Side-chain swaps in a minibinder for an archaeal PadR family transcriptional regulator

The target sequence: MELARYTVRGLIGSVILHLLYRNPMHGYEIVNRIKELTGHSFGPGTIYPILYRMEEHGLIKSSWKKIGKRRMIKLYSLTEKGVETLNELKVLWREKLVKLIHSIIGH

The starting binder, 65 residues long: MSEILKKAGEIAFKYRHDREALEKHVDDTLANPEASPAEKLIAILGLFLGIMNRALGFDEELDQQ

In silico complex, binder last:
């Protein structure tokens, strides 16, 4: 259980970084995008604690945006640290996956 | 959860306090002719998960239990 939660949180955190790199989003939009991408519904009880943790550790930030005369919604966006973390993951994929492919095909 | 992801999580958890050792493990695995393509992918995913869980502070949280 603990290991499965550790693994899922890491994966979902990385998906959230990717989504927010493209544009800021509300929490419900993030939940829906994750469902579309994974084919699995991770409810608000799973996603929102991860968003809270990401904000607490400086990977994302939230702000209130006015969307009408009387309505405010909370938008999440990447911080500089969040972008740096995502770039580290991208470098990992490019460096290590290239090596894996070469080891398979003998180059 | 797939066996590949489960094993990757085990690697990330094992090395949660020593990023240099995790990176060395990945590089050693990639260089090992006896390691299967699946074992190499598992190691890479382990480093991926290690980076994310450290950034999220989960490694510190788990150690305090």
């Amino acid at each position: 259980m603990e290991l499965a939660r550790y693994t899922v949180r890491g994966l979902i955190g990385s998906v959230i970084l990717h989504l927010l790199y493209r544009n800021p989003m509300h929490g419900y939009e993030i939940v829906n995008r994750i469902k579309e991408l994974t084919g699995h519904s991770f409810g608000p009880g799973t996603i929102y604690p991860i968003l809270y943790r990401m904000e607490e550790h400086g990977l994302i930030k939230s702000s209130w945006k006015k969307i009408g005369k009387r309505r405010m919604i909370k938008l999440y966006s990447l911080t500089e640290k969040g972008v740096e973390t995502l770039n580290e993951l991208k470098v990992l994929w490019r460096e290590k996956l290239v090596k894996l492919i070469h080891s398979i095909i003998g180059h | 959860m797939s066996e590949i992801l489960k094993k990757a999580g085990e690697i990330a958890f094992k090395y949660r306090h020593d990023r240099e050792a995790l990176e060395k493990h990945v590089d050693d695995t990639l260089a090992n002719p006896e390691a299967s393509p699946a074992e190499k992918l598992i190691a890479i995913l382990g480093l991926f998960l290690g980076i994310m869980n450290r950034a999220l502070g989960f490694d510190e949280e788990l150690d305090q239990q």

The site on this PadR family regulator was almost entirely helical. The binder's third helix lay across target G10, L11, S14, L89, L92, W93 and L100, with its far end near target R53, M54 and L59. Its second helix met target K96, while its first and fourth reached the region around target Y6.

All structures and outcomes here were computed by comparing modelled interfaces, and none was measured. Each variant was built on the best design so far, called the reference, which was initially the starting binder. Swaps always refer to binder residues.

The A55→I variant had about the same predicted affinity as the reference. Both side chains, on the third helix, rested against target L59, so the larger one found no new partner. Alanine stayed.

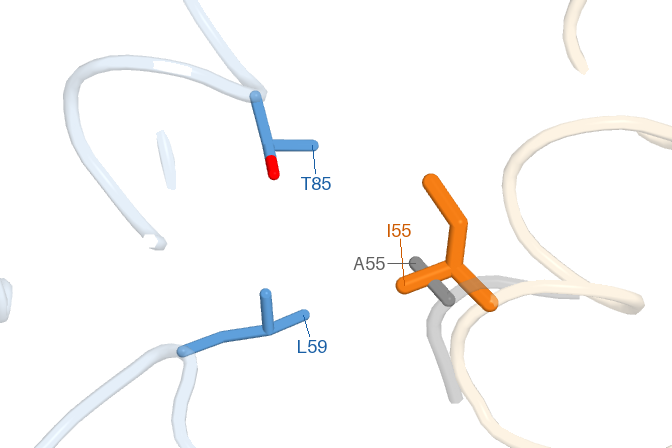
A55→I near target L59 and T85, with the old side chain gray, the new one orange and target residues blue. Each close-up shows one of several predicted models, with close polar atoms joined by dashes; the text follows the consensus of the predictions, so the two can differ.

If tested, L56→S would be expected to come out far ahead of the reference. At the end of the third helix, leucine had packed against target R53, M54 and L59, with a backbone hydrogen bond to target H57. Serine only grazed these residues, but binder N53 gained a hydrogen bond to the backbone of target G10, and binder A12 reached target Y6. The smaller side chain may have let this particular design settle more comfortably. The variant became the reference.

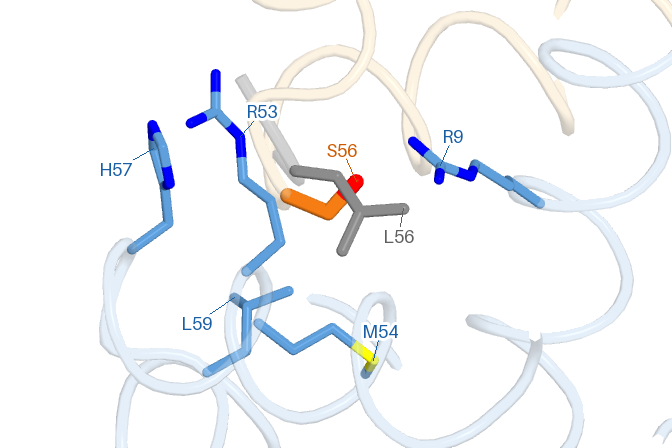
L56→S with target R53, M54, H57 and L59.

Following S56→F, predicted binding was greatly reduced. The ring reached target G13, M54 and L59, but the bond from binder N53 to target G10 disappeared, as did packing by binder L5 and F48. A rigid ring here probably displaced its neighbors, and serine was kept.

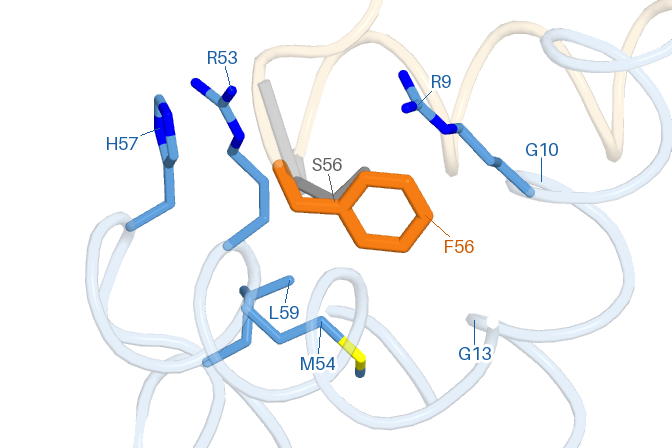
S56→F with target G13, M54 and L59.

In the models, S56→Y was also strongly unfavorable to binding. Tyrosine hydrogen bonded to the backbone of target R9 and G10 and packed against target R9, R53 and M54, yet binder N53 again lost its bond to target G10. The two rings together suggest that aromatic bulk fitted poorly here, however many partners it found. The reference stood.

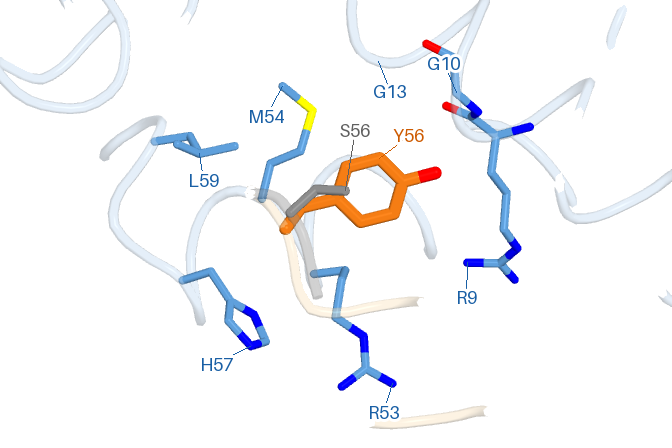
S56→Y with target R9, G10, R53 and M54.

For R16→F, the predicted direction of binding was downward. In the loop after the first helix, arginine had hardly reached target Y6, whereas phenylalanine packed against it. Binder M1 meanwhile lost touch with target A4. These small changes do not clearly explain the decline, and arginine stayed.

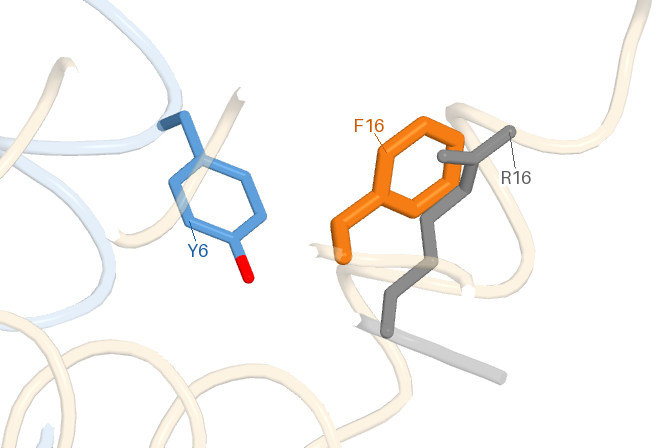
R16→F beside target Y6.

The F48→H variant had a higher predicted affinity than the reference. In the middle of the third helix, phenylalanine had packed against target S14, L89, L92 and W93. Histidine gave up packing on target L92 and W93 but hydrogen bonded to target S14 and W93. A serine hydroxyl and a tryptophan NH need polar partners even in greasy surroundings, and the imidazole ring plausibly supplied one for both. This variant became the reference.

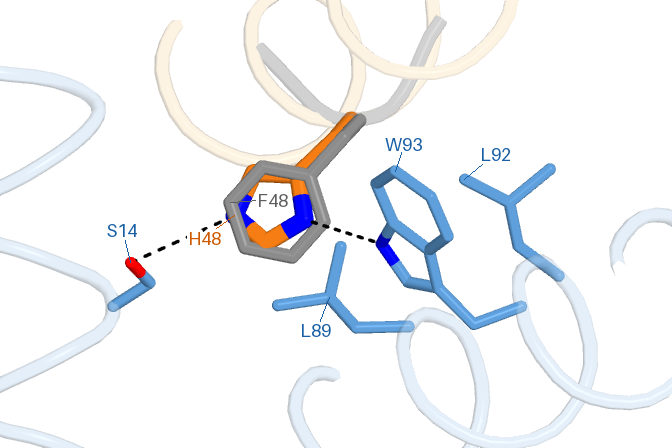
F48→H among target S14, L89, L92 and W93.

Put to a test, L41→M would be expected to finish level with the reference. Early in the third helix, either side chain leaned on target W93, suggesting that similar nonpolar chains could do the same job. Leucine was retained.

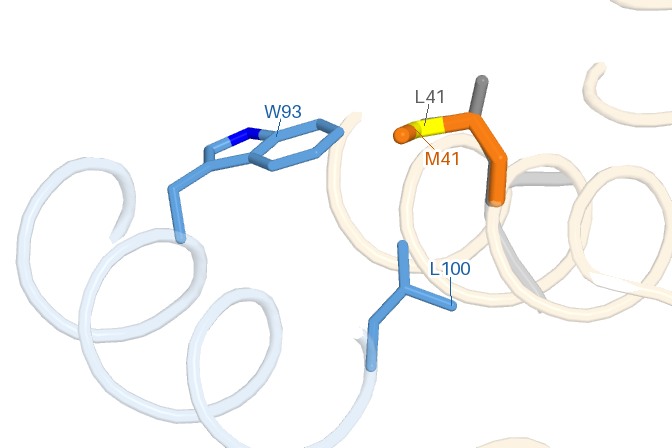
L41→M with target W93 and L100.

After K40→N, modelled binding was essentially unaltered. Asparagine, also early in the third helix, preserved the hydrogen bond to target S103, while binder P37 took over the packing against that serine. Lysine's positive charge appeared dispensable, but the swap was not adopted.

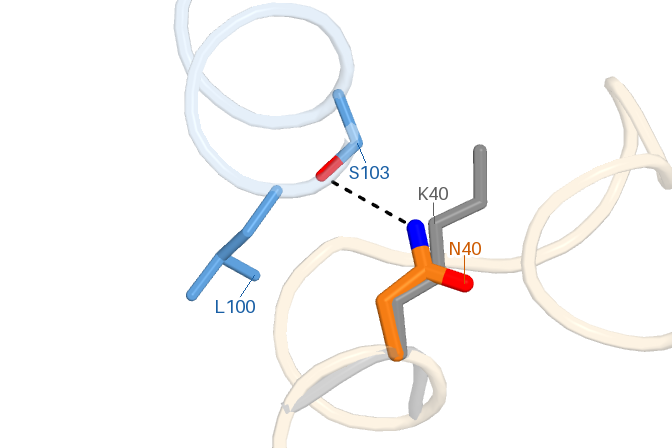
K40→N with target L100 and S103.

Together, A12→I and V26→K appeared strongly unfavorable to predicted binding. On the first helix, isoleucine touched target Y6 as alanine had. On the second, lysine still packed against target K96, but brought a positive charge close to it, and the salt bridge from binder D27 to that residue was lost. Repulsion is a likely cause, although neither swap was tried alone. Both were dropped.

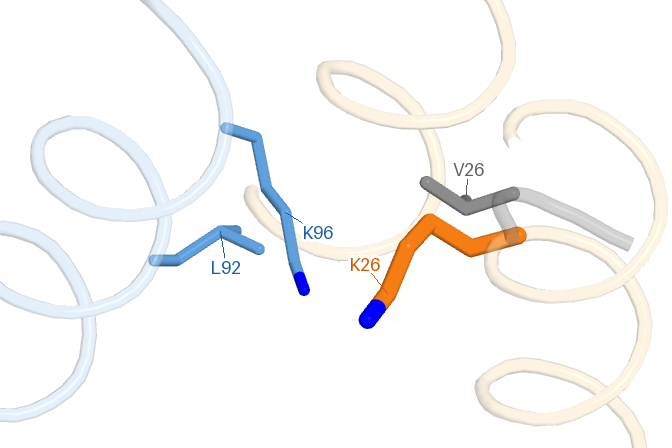
V26→K near target L92 and K96.

For L47→Q, predicted binding moved in neither direction. Glutamine lay against target L92 from the third helix, as leucine had, and binder E23 gained a salt bridge to target K96. The position seemed to tolerate a polar tip, but the reference was unchanged.

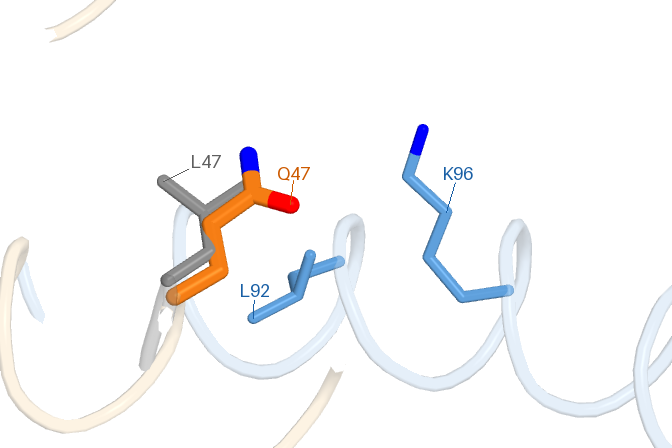
L47→Q with target L92 and K96.

The variant combining M52→F and S56→L had a much lower predicted affinity than the reference. Methionine had reached from the third helix over target G10, G13, S14 and L17 to L89. Phenylalanine covered much of that surface but met target L59 in place of L89. The leucine at 56 packed against target R53, M54 and L59, while binder N53 lost its hydrogen bond to the backbone of target Y6. A ring may follow this surface less well than a flexible chain, but the pair does not isolate either swap. Neither was kept.

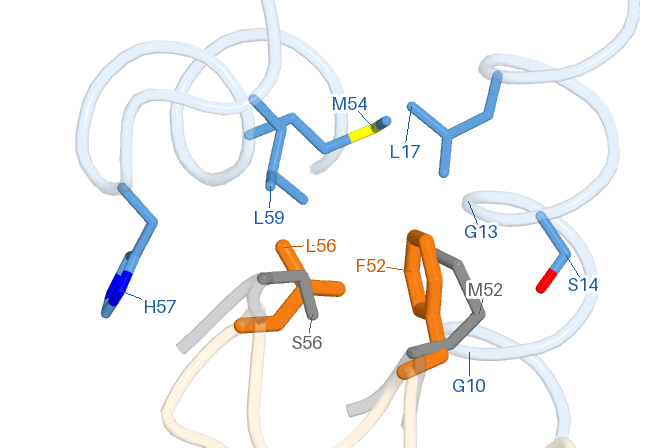
M52→F and S56→L with target G10, G13, S14, L17, M54 and L59.

If S56→L and F58→Y were tested together, they would be expected to come out ahead of the reference. Leucine packed against target M54 and L59. On the fourth helix, tyrosine kept phenylalanine's contacts with target Y6 and R9 but exchanged target R5 for R53. The backbones of binder L56 and G57 hydrogen bonded to target R53, and binder E61 bonded to target Y6, though that last bond had also appeared in the preceding variant.

Tyrosine's polar ring may suit this arginine-rich patch, but the credit belongs to the pair. Since removing the same leucine had helped earlier, its value appeared to depend on its surroundings. Both swaps entered the reference.

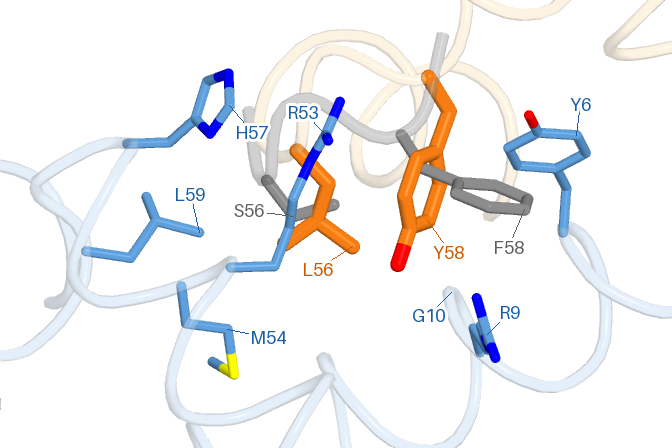
S56→L and F58→Y with target Y6, R9, R53, M54 and L59.

Following M52→N, predicted binding fell sharply. Asparagine hydrogen bonded to the backbone of target G10 and touched target S14, but abandoned target G13, L17 and L89. Glycines leave a hollow on a helix surface, and a short polar side chain probably could not fill it as methionine had. Methionine stayed.

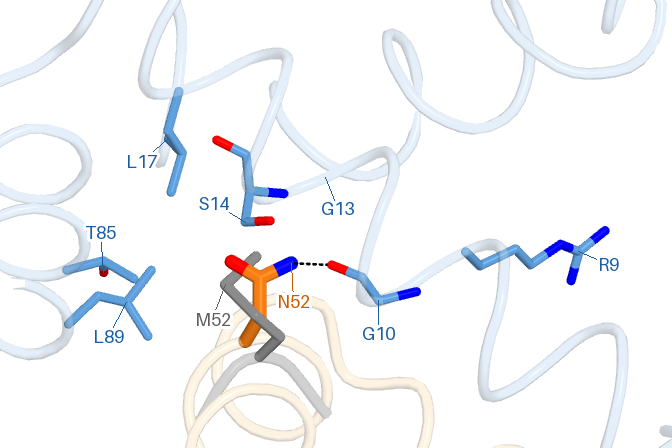
M52→N with target G10, G13, S14, L17 and L89.

According to the models, P37→I was inconsequential for binding. Either residue, at the start of the third helix, touched target I104, and nearby packing shifted only modestly. This edge of the interface seemed permissive, and proline remained.

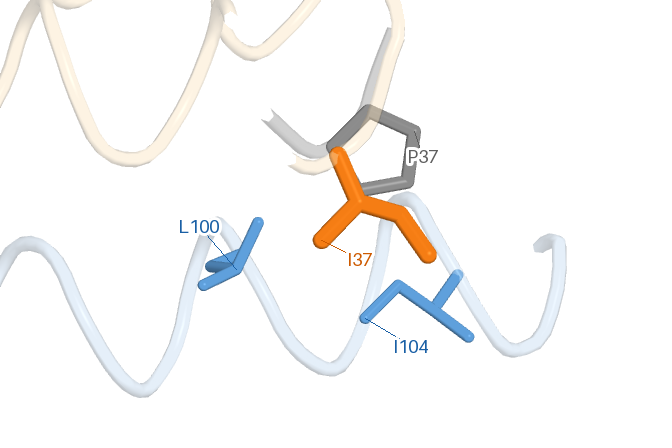
P37→I with target L100 and I104.

For L41→V with M52→R, the predicted direction was steeply downward. Valine touched target L100 rather than W93. Arginine hydrogen bonded to the backbone of target Y6 and, of methionine's partners, kept only target G10. A charged group is a poor match for that largely nonpolar hollow, and the asparagine result makes position 52 the likelier cause, though valine may have contributed. The pair was discarded.

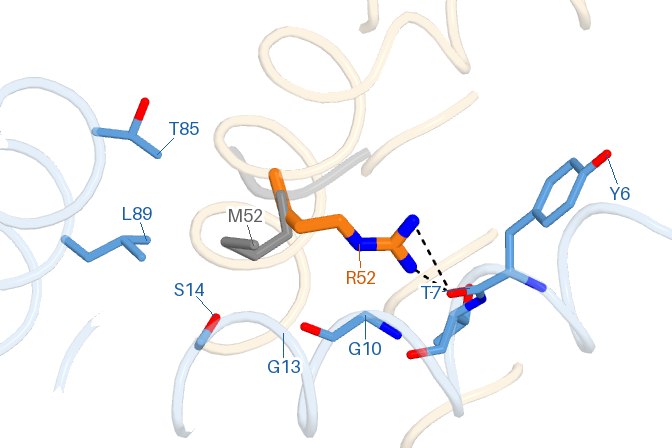
M52→R with target Y6, G10, G13, S14 and L89.

The variant carrying L30→Q and H48→R had a far lower predicted affinity than the reference. On the second helix, leucine had packed against target K96, K99 and L100, whereas glutamine made only glancing contact. Arginine bonded to the backbone of target L89 and lay against target W93, but lacked histidine's hydrogen bonds to target S14 and W93. Either loss could have mattered, and the reference stood.

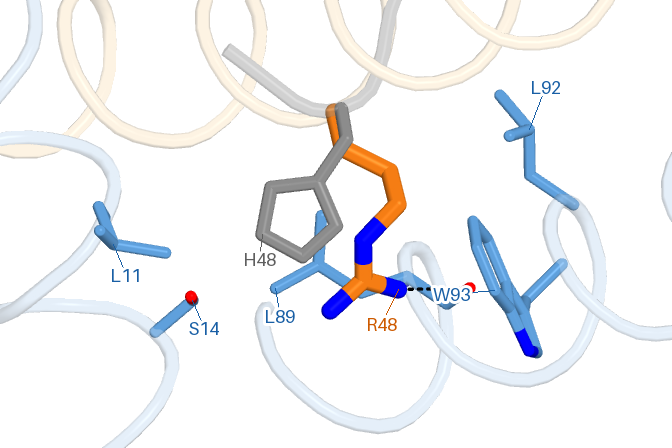
H48→R among target S14, L89, L92 and W93.

In a test, L49→Y would be expected to fall behind the reference. From the third helix, tyrosine touched target T7 and L11 just as leucine had, but binder M1 lost target A4 and T7, and binder L5 lost target L11. The larger ring may have crowded the binder's own first helix away from the target. Leucine was kept.

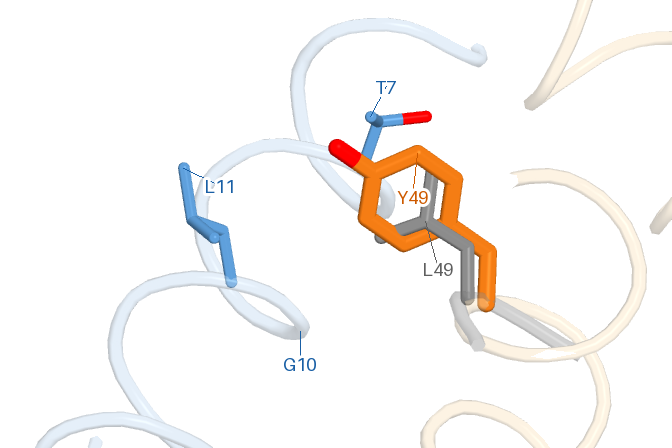
L49→Y with target T7, G10 and L11.

With L45→M, modelled binding was about the same. Methionine extended from the third helix to pack against target W93, which leucine had only brushed, but the closer contact brought no evident benefit. The reference did not change.

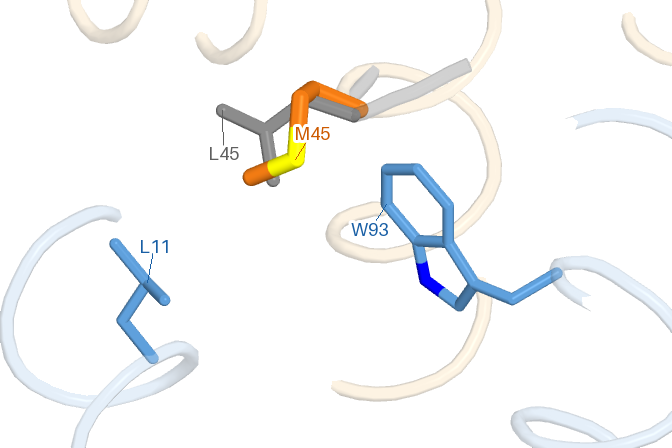
L45→M with target L11 and W93.

The best design overall was the reference established by S56→L with F58→Y: MSEILKKAGEIAFKYRHDREALEKHVDDTLANPEASPAEKLIAILGLHLGIMNRALGYDEELDQQ

It was predicted to bind far better than the starting binder, and its modelled interface was confident. Because position 56 had returned to leucine, it differed from the start only by F48→H and F58→Y.

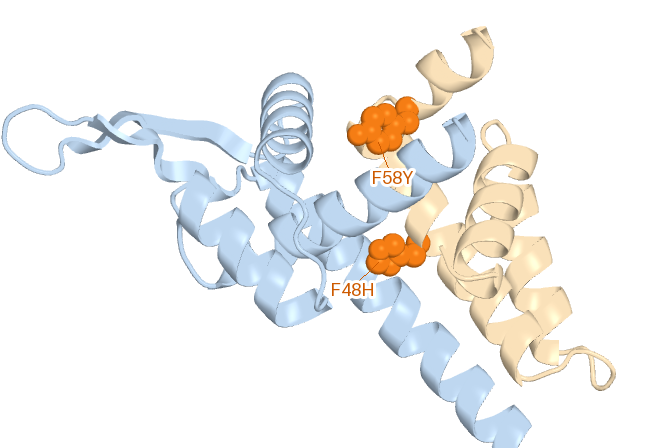
The whole final complex, with the target pale blue, the binder pale orange and side chains that differ from the start as orange spheres.

For this target, the predictions favor an interface centered on the binder's third helix. Position 52 was best served by methionine, long, flexible and nonpolar, spanning target G10, G13, S14, L17 and L89; every variant that replaced it fared much worse, though only asparagine was tried alone. Position 48 favored histidine, able to hydrogen bond with target S14 and W93, and position 49 favored leucine over tyrosine against target T7 and L11. Near target R53, the preferred combination was leucine at 56 with tyrosine at 58, while serine at 56 had done better than leucine in the starting design.

Around target K96, the predictions support keeping nonpolar residues at binder positions 26 and 30 and the salt bridge from binder D27, although that evidence came from paired swaps. Binder positions 37, 40, 41, 45, 47 and 55 accepted the single swaps tried without clear gain. The models argue against aromatic rings at 56, phenylalanine at 16, a short polar residue at 52 and, less certainly, arginine at 48 or 52 or a positive charge beside target K96. A new contact or hydrogen bond was often not enough, since the fit of the surrounding interface seemed to matter as much.